# Antibody Fv design against Se29

The target is Se29 from Alphabaculovirus: MNDVVEALTLAQIFTSLRLYHRAISCYNLAVHFFNLLKAHKQLDGSIIKMIDEKILKCVKKCQKLKNTIFINQSTKHYNQSTKQIFTLL

The starting Fv, numbered sequentially along each chain: VH: EVQLVESGGGLIQPGGSLRLSCVVSGFTSPPDWMSWIRQAPGKGLEWVSVILLENNIYYADSVKGRFTISRDSSQNTLYLQMNSLRAEDTAVYYCARKDHRLYAWGQGTLVTVSS VL: DIQMTQSPSPLSASVGDRVTITCQASQDIDDDLNWYQQKPGKAPKLLIHDATSLQAGVPSRFSGSGSGTDFTFTISSLQPEDIATYYCQQLNSIPFTFGGGTKVEIK

Predicted structure:
């Protein structure tokens, strides 16, 4: 449990610092730790459902961060191309 | 362009087994997840199963214990092993693949379960 | 399981009309909702993801709004090629349930 909380806390910190690749890595670590928790066969079905919901939220956070990285790279490429055109003028 | 091609559908008797395949090409990034969705003739869409990037696997209750989702190590081919088939499993089965930009669907393969 | 209630079904409208389809979730799903278009004999196509985000290559006459439990899909000016069945799907919780669909027809 502590490993999951630490990974999620770091993911939020890295997101706020716009260190998106590191945030994604921390969400993936959180999913890994959630999967280790599920491997304990003594868990109640309601707890497993809660863990699955949290895993899905981590995956969706990663999807949004990957999309943010993609958009930022596309914007940077466009701005660099615009600068090149103006330089040639 | 991403393309998904399903195969392995056909006519089978109740209690039989089929294995569906979905070959994926044209992608530039790894998937966030891959899914099977089905549509009975003249009916709406029903989610069947998903496999996440970290290999977390989930099933609809209607297929749990009978269907098994898997993919090869290249993540280019998604499978659905369908055992103990029932008439209510009759549907077009779609493969779908999500990454951060796209959620692409195949054209489907028909599975008919009838005596 | 989260039930998705979609209305109206069916829907008839004229070319150029503003078309609105609603989808209601039985519990809060944040913005974890997709809208799909399915034309006869074809696979579904994603139009809107995360309730409001237009998928690349999708015409701007399509839009989505809402969060929580109440969602709206809009075609600002219906075109003949928009004849299709439209589905919502929640992706908040397993199982990822779909709405019942709305068949849009031209008068």
């Amino acid at each position: 449990m502590n490993d999951v909380v630490e990974a999620l806390t770091l993911a939020q910190i890295f997101t706020s610092l716009r260190l998106y690749h590191r945030a994604i890595s921390c969400y993936n670590l959180a999913v890994h730790f959630f999967n280790l928790l599920k491997a304990h066969k003594q868990l109640d079905g309601s707890i497993i459902k809660m863990i699955d919901e949290k895993i899905l939220k981590c995956v969706k956070k990663c999807q949004k961060l990957k999309n943010t990285i993609f958009i930022n790279q596309s914007t940077k490429h466009y701005n660099q191309s615009t600068k090149q055109i103006f330089t040639l003028l | 362009e991403v393309q998904l091609v399903e195969s392995g559908g056909g006519l089978i008797q109740p209690g039989g087994s089929l294995r569906l395949s979905c070959v994926v090409s044209g992608f530039t990034s790894p998937p966030d997840w891959m899914s099977w969705i089905r549509q009975a003739p003249g009916k709406g869409l029903e989610w069947v199963s998903v496999i996440l990037l970290e290999n977390n696997i989930y099933y609809a209750d209607s297929v749990k214990g009978r269907f098994t989702i898997s993919r090869d190590s290249s993540q280019n081919t998604l499978y659905l092993q369908m055992n103990s088939l029932r008439a209510e499993d009759t549907a077009v089965y779609y493969c779908a693949r999500k990454d951060h930009r796209l959620y692409a669907w195949g054209q489907g393969t028909l599975v008919t379960v009838s005596s | 399981d989260i039930q998705m209630t979609q209305s109206p079904s069916p829907l008839s409208a004229s070319v150029g009309d503003r078309v609105t389809i609603t989808c209601q979730a039985s519990q809060d799903i944040d913005d974890d909702l997709n809208w799909y278009q399915q034309k006869p004999g074809k696979a579904p196509k994603l139009l809107i993801h995360d309730a409001t985000s237009l998928q690349a290559g999708v015409p701007s006459r399509f839009s989505g709004s809402g969060s929580g439990t109440d969602f709206t899909f809009t075609i600002s000016s219906l075109q003949p090629e928009d004849i299709a069945t439209y589905y919502c799907q929640q992706l908040n919780s397993i199982p990822f349930t779909f709405g019942g669909g709305t068949k849009v027809e031209i008068k």

All structures and binding outcomes here are computed predictions, and none has been tested by experiment.

Variant 1. The changes are heavy N56S/Y58V/R101K and light D50V. Heavy N56 and Y58 hydrogen-bond to target N35 and D52 respectively, heavy R101 rests on target F70, and light D50 grazes target K64. Together, the changes leave predicted binding about as it was. Heavy S56 and K101 keep their partners, heavy V58 touches target D52 without a hydrogen bond, and light V50 has no steady contact. Gains elsewhere in CDR-H2 may offset losses in CDR-H3.

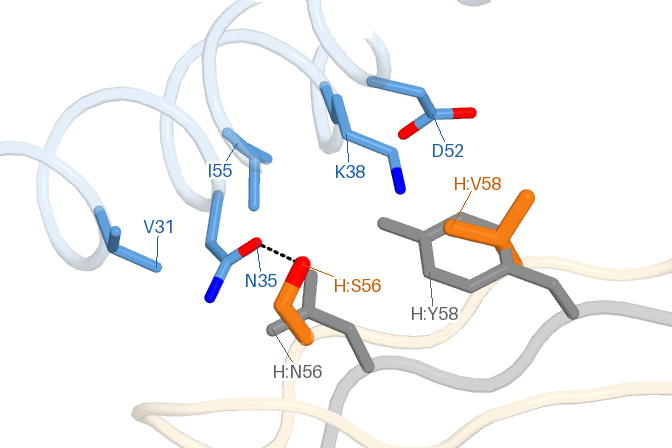
Heavy N56S/Y58V near target N35, D52 and I55, with old side chains gray, new ones orange and target residues blue. The close-ups each come from a single predicted structure, whose polar contacts are dashed; some don't hold up in repeat predictions, and the text doesn't count them.

Variant 2. Heavy R101K alone changes the CDR-H3 residue lying against target F70. The modelled hold on the target is neither tighter nor looser. Lysine also reaches the ring, probably because both side chains have a long hydrocarbon stem.

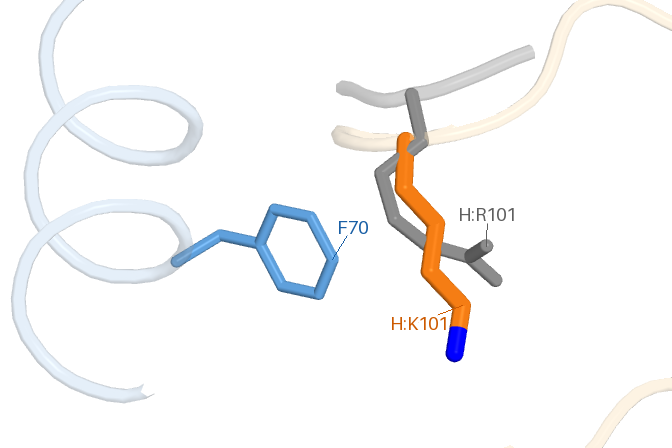
Heavy R101K beside target F70.

Variant 3. Heavy D32P is combined with light D32L/D50Y/F96R. Heavy D32 and light D32 form salt bridges with target K66 and K60 respectively, light D50 skims target K64, and light F96 sits on target L56. Predicted binding worsens sharply, and the Fv can no longer be placed reliably. Removing two salt-bridging acids and putting a charge beside a leucine are plausible causes, but cannot be separated.

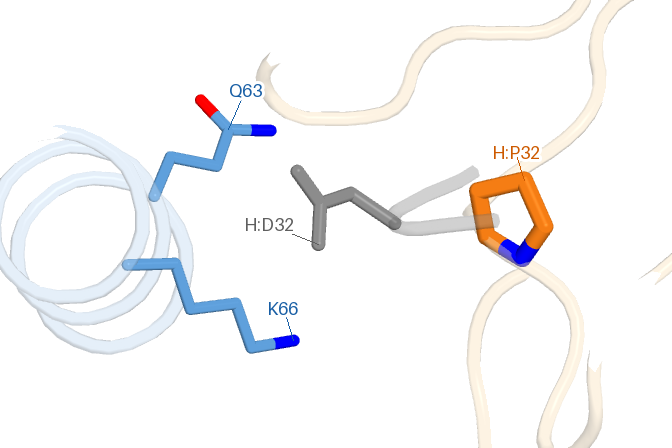
Heavy D32P, overlaid on the earlier pose, near target Q63 and K66.

Variant 4. The changes are heavy E54Y/R101M and light D31A/F96Y. Heavy E54 and R101 touch target V31 and F70, light D31 pairs with target K64, and light F96 contacts target L56. Predicted affinity goes down. Heavy Y54 hydrogen-bonds to target N28 and heavy M101 shifts to target N67. Light A31 loses the salt bridge and light Y96 only brushes the leucine, and these losses may outweigh the new bond.

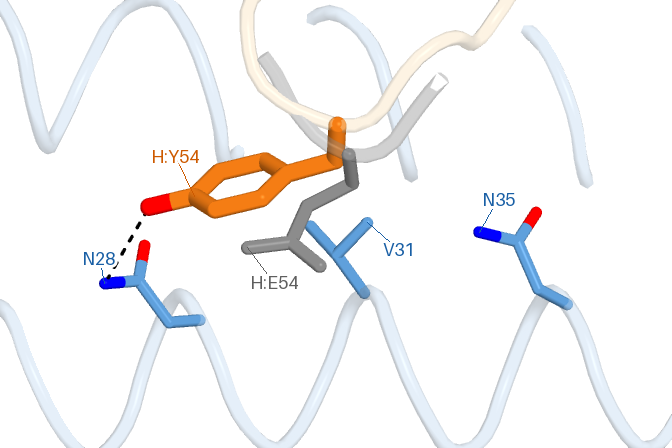
Heavy E54Y near target N28, V31 and N35.

Variant 5. Light S93G removes a CDR-L3 side chain in faint contact with target E53 and L56. With it in place, the Fv is expected to bind about the same. Glycine still grazes the leucine, and the serine seems to contribute little in this baseline.

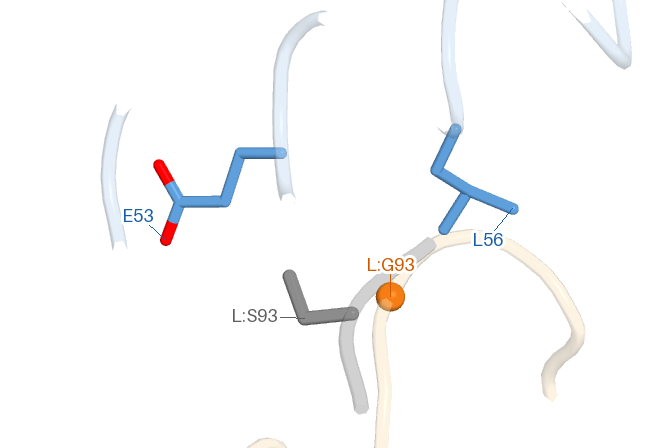
Light S93G near target E53 and L56.

Variant 6. Light L91E changes a CDR-L3 residue that holds target K60 through a backbone hydrogen bond. The change boosts predicted binding and becomes the baseline. Glutamate forms a salt bridge with that lysine, and heavy W33 now presses against it too. Matching the charge likely explains the gain, even though the positive heavy K98 now lies close to target K60.

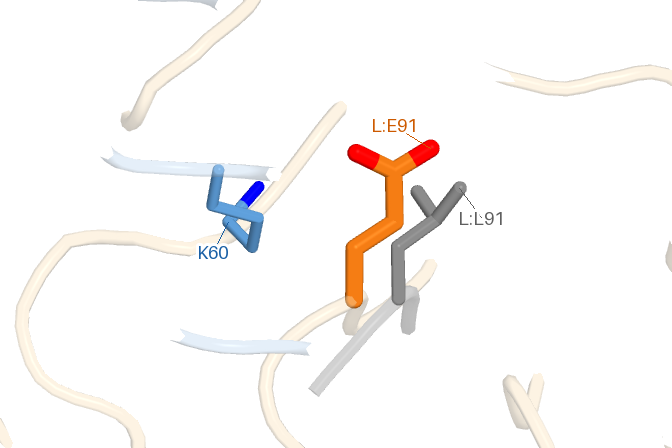
Light L91E beside target K60.

Variant 7. Heavy I57K/H100Y/Y103E comes with light E91D. Heavy H100 lies against target K66, N67 and F70, light E91 pairs with target K60, and heavy I57 and Y103 have no steady contact. The modelled hold is tighter, and all four changes enter the baseline. Heavy Y100 contacts target K66 and F70, while heavy K57 and E103 stay off the target. Light D91 keeps the salt bridge and adds close packing, heavy K98 no longer crowds target K60, and light I94 gains target L56. Less repulsion around the lysine may help, but no single change can be credited.

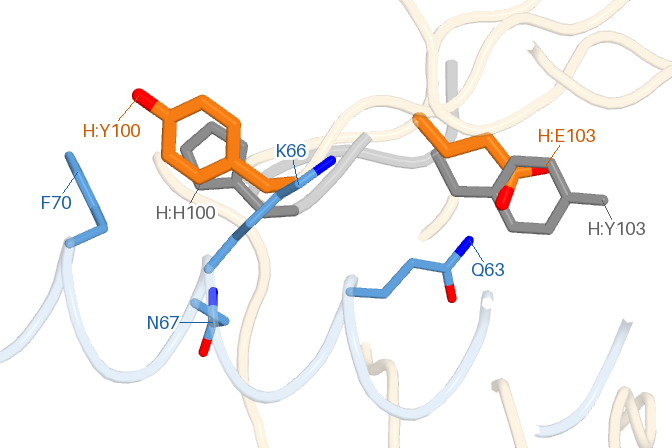
Heavy H100Y/Y103E with target Q63, K66, N67 and F70.

Variant 8. The changes are heavy N56V/R101V and light D31Y/D32Y. Heavy N56 bonds to target N35 and heavy R101 rests on target F70. Light D31 pairs with target K64, and light D32 with both target K60 and K64. Computed binding worsens greatly. Heavy V56 makes only glancing contacts and heavy V101 no steady ones. Light Y31 hydrogen-bonds to target K64 and light Y32 leans on target K60, but their salt bridges are gone. Neutral rings are probably poor substitutes for acids here, though the valines may share the cost.

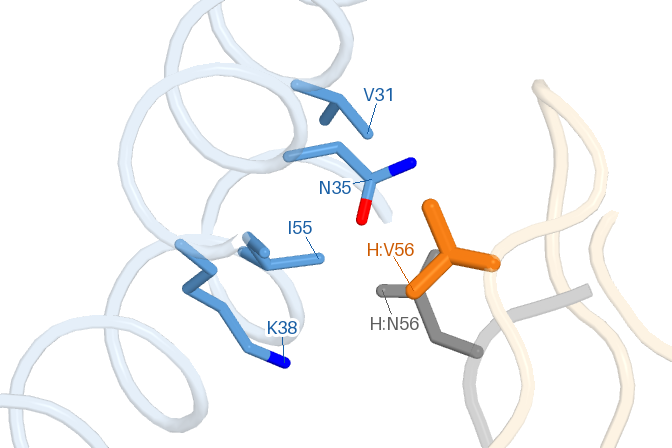
Heavy N56V among target V31, N35, K38 and I55.

Variant 9. Heavy R101M, this time alone, takes the charge off the residue touching target F70. Predicted affinity stays flat. Methionine keeps that contact, suggesting that reach matters more than charge and that this change alone does not explain variant 4.

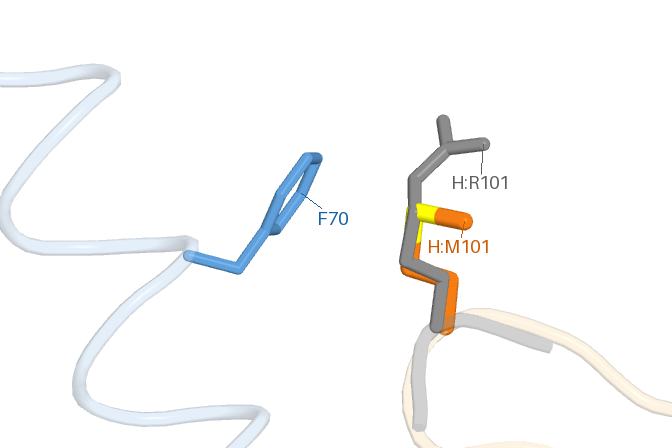
Heavy R101M beside target F70.

Variant 10. Light N92D changes a residue that hydrogen-bonds to target K57 through both backbone and side chain. The Fv is expected to bind much as before. Aspartate keeps the backbone bond and forms a salt bridge, perhaps merely trading one adequate polar contact for another.

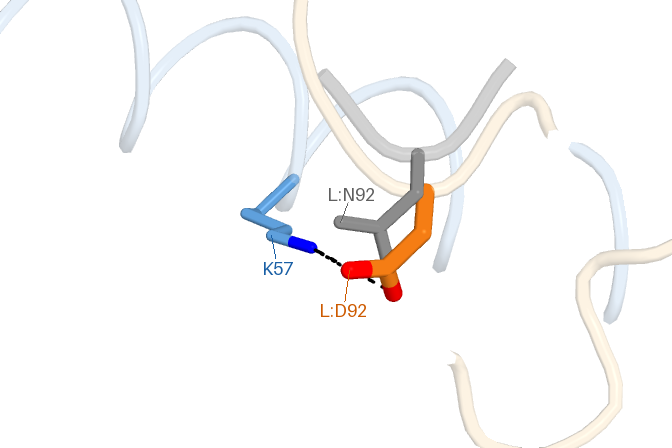
Light N92D beside target K57.

Variant 11. Heavy L53G/N55I/L102S and light P95Q alter four loop residues with no steady target contact. The set boosts predicted binding and becomes the baseline. Of the new residues, only heavy I55 even brushes the target, at N35. Elsewhere, heavy D32 gains a hydrogen bond to target Q63, heavy Y100 reaches target N67, and heavy Y58 moves its bond from the backbone of target D52 to the side chain. Similar shifts bring no gain in variant 9, so the contacts do not explain this result.

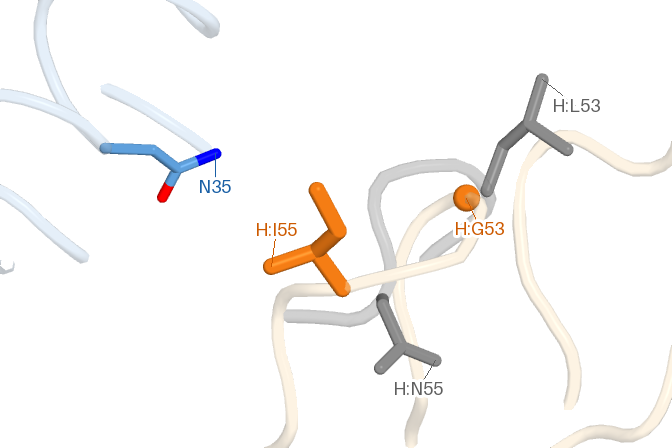
Heavy L53G/N55I near target N35.

Variant 12. Light S53T changes a CDR-L2 residue that has no steady contact with the target. The modelled hold is essentially unchanged. Threonine also stays clear, so its extra methyl group probably has nothing to engage.

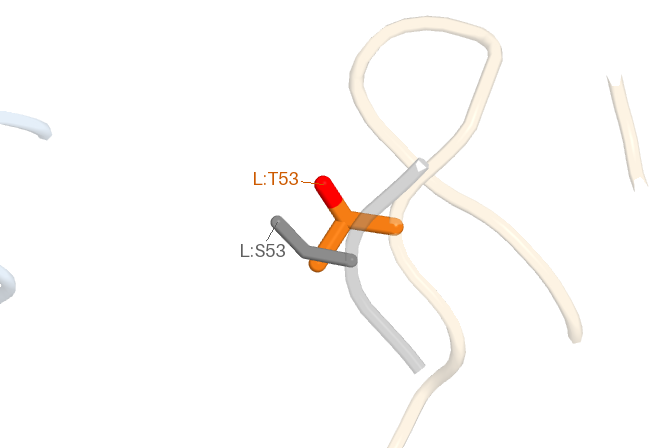
Light S53T, with no target residue close enough to draw.

Variant 13. Light S93N replaces a serine that, in this baseline, hydrogen-bonds to target E53. Predicted binding holds. Asparagine touches the glutamate without that bond, and light D32 loses its salt bridge to target K64. Neither interaction appears essential alone.

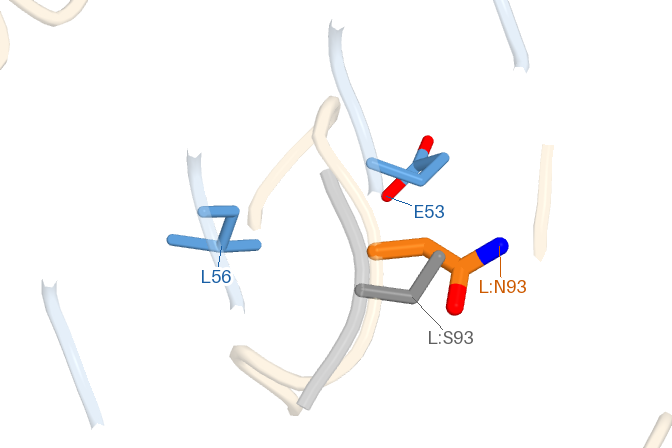
Light S93N near target E53 and L56.

Variant 14. The changes are heavy I55M/N56E and light I94F/F96G. Heavy I55 grazes target N35, while heavy N56 bonds to it and touches target I55. Light I94 and F96 both lie on target L56, and light I94 also makes a backbone bond to target E53. Predicted affinity drops steeply, leaving no dependable pose. Disrupting the hydrophobic cover over target L56 is a plausible cause, though the heavy changes may contribute.

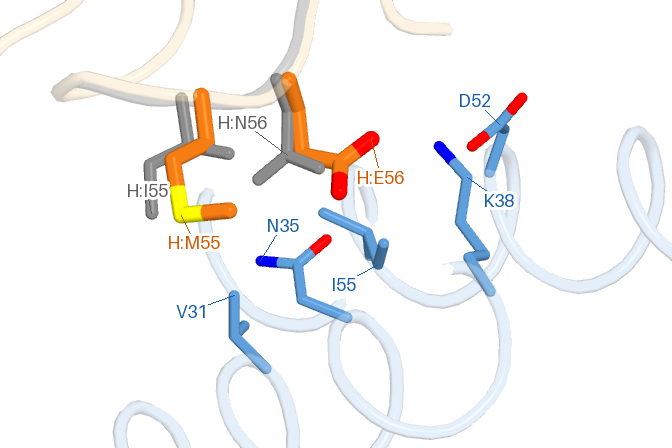
Heavy I55M/N56E, overlaid on the earlier pose, near target N35, K38 and I55.

Variant 15. Heavy N56S/Y58F/Y100L comes with light D91G. Heavy N56 and Y58 hydrogen-bond to target N35 and D52, heavy Y100 spans target Q63, K66, N67 and F70, and light D91 pairs with target K60. The Fv is expected to bind worse. Heavy S56 and F58 lack those hydrogen bonds, heavy L100 misses target Q63, and light G91 holds the lysine only through the backbone. Heavy D32 also loses its salt bridge to target K66. The missing acid at light 91 is a likely contributor, given variant 6.

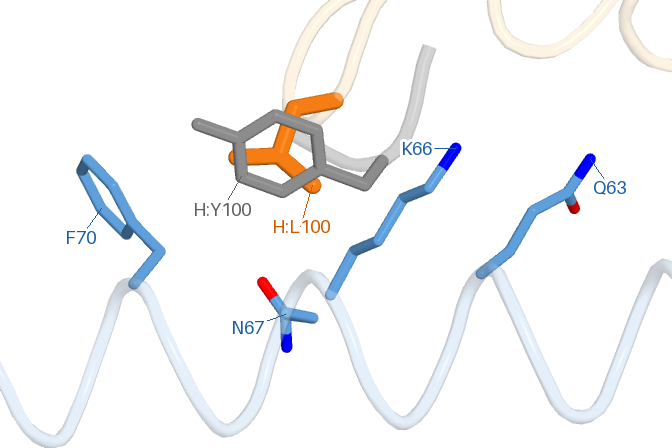
Heavy Y100L against target Q63, K66, N67 and F70.

The best design is variant 11, which has a confidently modelled interface and is predicted to bind far better than the start. It carries heavy L53G/N55I/I57K/H100Y/L102S/Y103E and light L91D/P95Q.

Its sequence is: VH: EVQLVESGGGLIQPGGSLRLSCVVSGFTSPPDWMSWIRQAPGKGLEWVSVILGEINKYYADSVKGRFTISRDSSQNTLYLQMNSLRAEDTAVYYCARKDYRSEAWGQGTLVTVSS VL: DIQMTQSPSPLSASVGDRVTITCQASQDIDDDLNWYQQKPGKAPKLLIHDATSLQAGVPSRFSGSGSGTDFTFTISSLQPEDIATYYCQQDNSIQFTFGGGTKVEIK

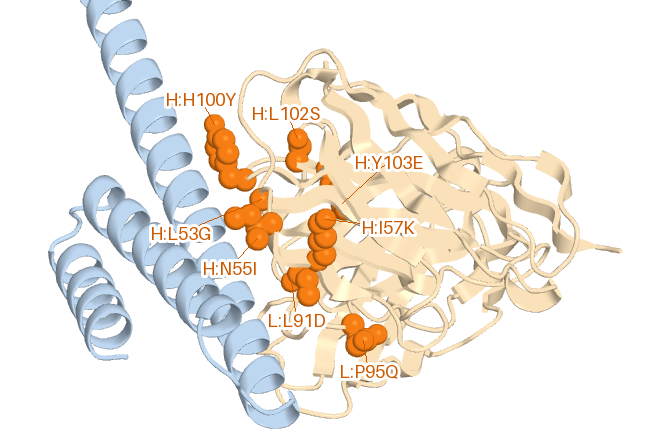
The final complex, with the target pale blue, the Fv pale orange and side chains that differ from the start as orange spheres.

On this helical face of Se29, the predictions favor acids facing the lysines: light D91 and D32 at target K60, light D31 and D32 at target K64, and heavy D32 at target K66. The acid at light 91 is the only gain isolated by a single change, and an extra acid facing target K57 adds no clear benefit.

The predicted interface also uses hydrophobic and aromatic side chains: heavy L52 and light I94 and F96 on target L56, heavy W33 across target V59, K60 and Q63, and heavy Y100 from target Q63 to F70. A long side chain at heavy 101, whether arginine, lysine or methionine, can reach target F70. Heavy N56 and Y58 supply hydrogen bonds to target N35 and D52, although variant 1 tolerates replacing both residues. Light 53 and 93 accept the small changes tried.

The predictions argue against neutralizing the acids that face target K60, K64 and K66, and against replacing light F96. Both warnings rest on variants with several changes, so the cost at any one position remains uncertain.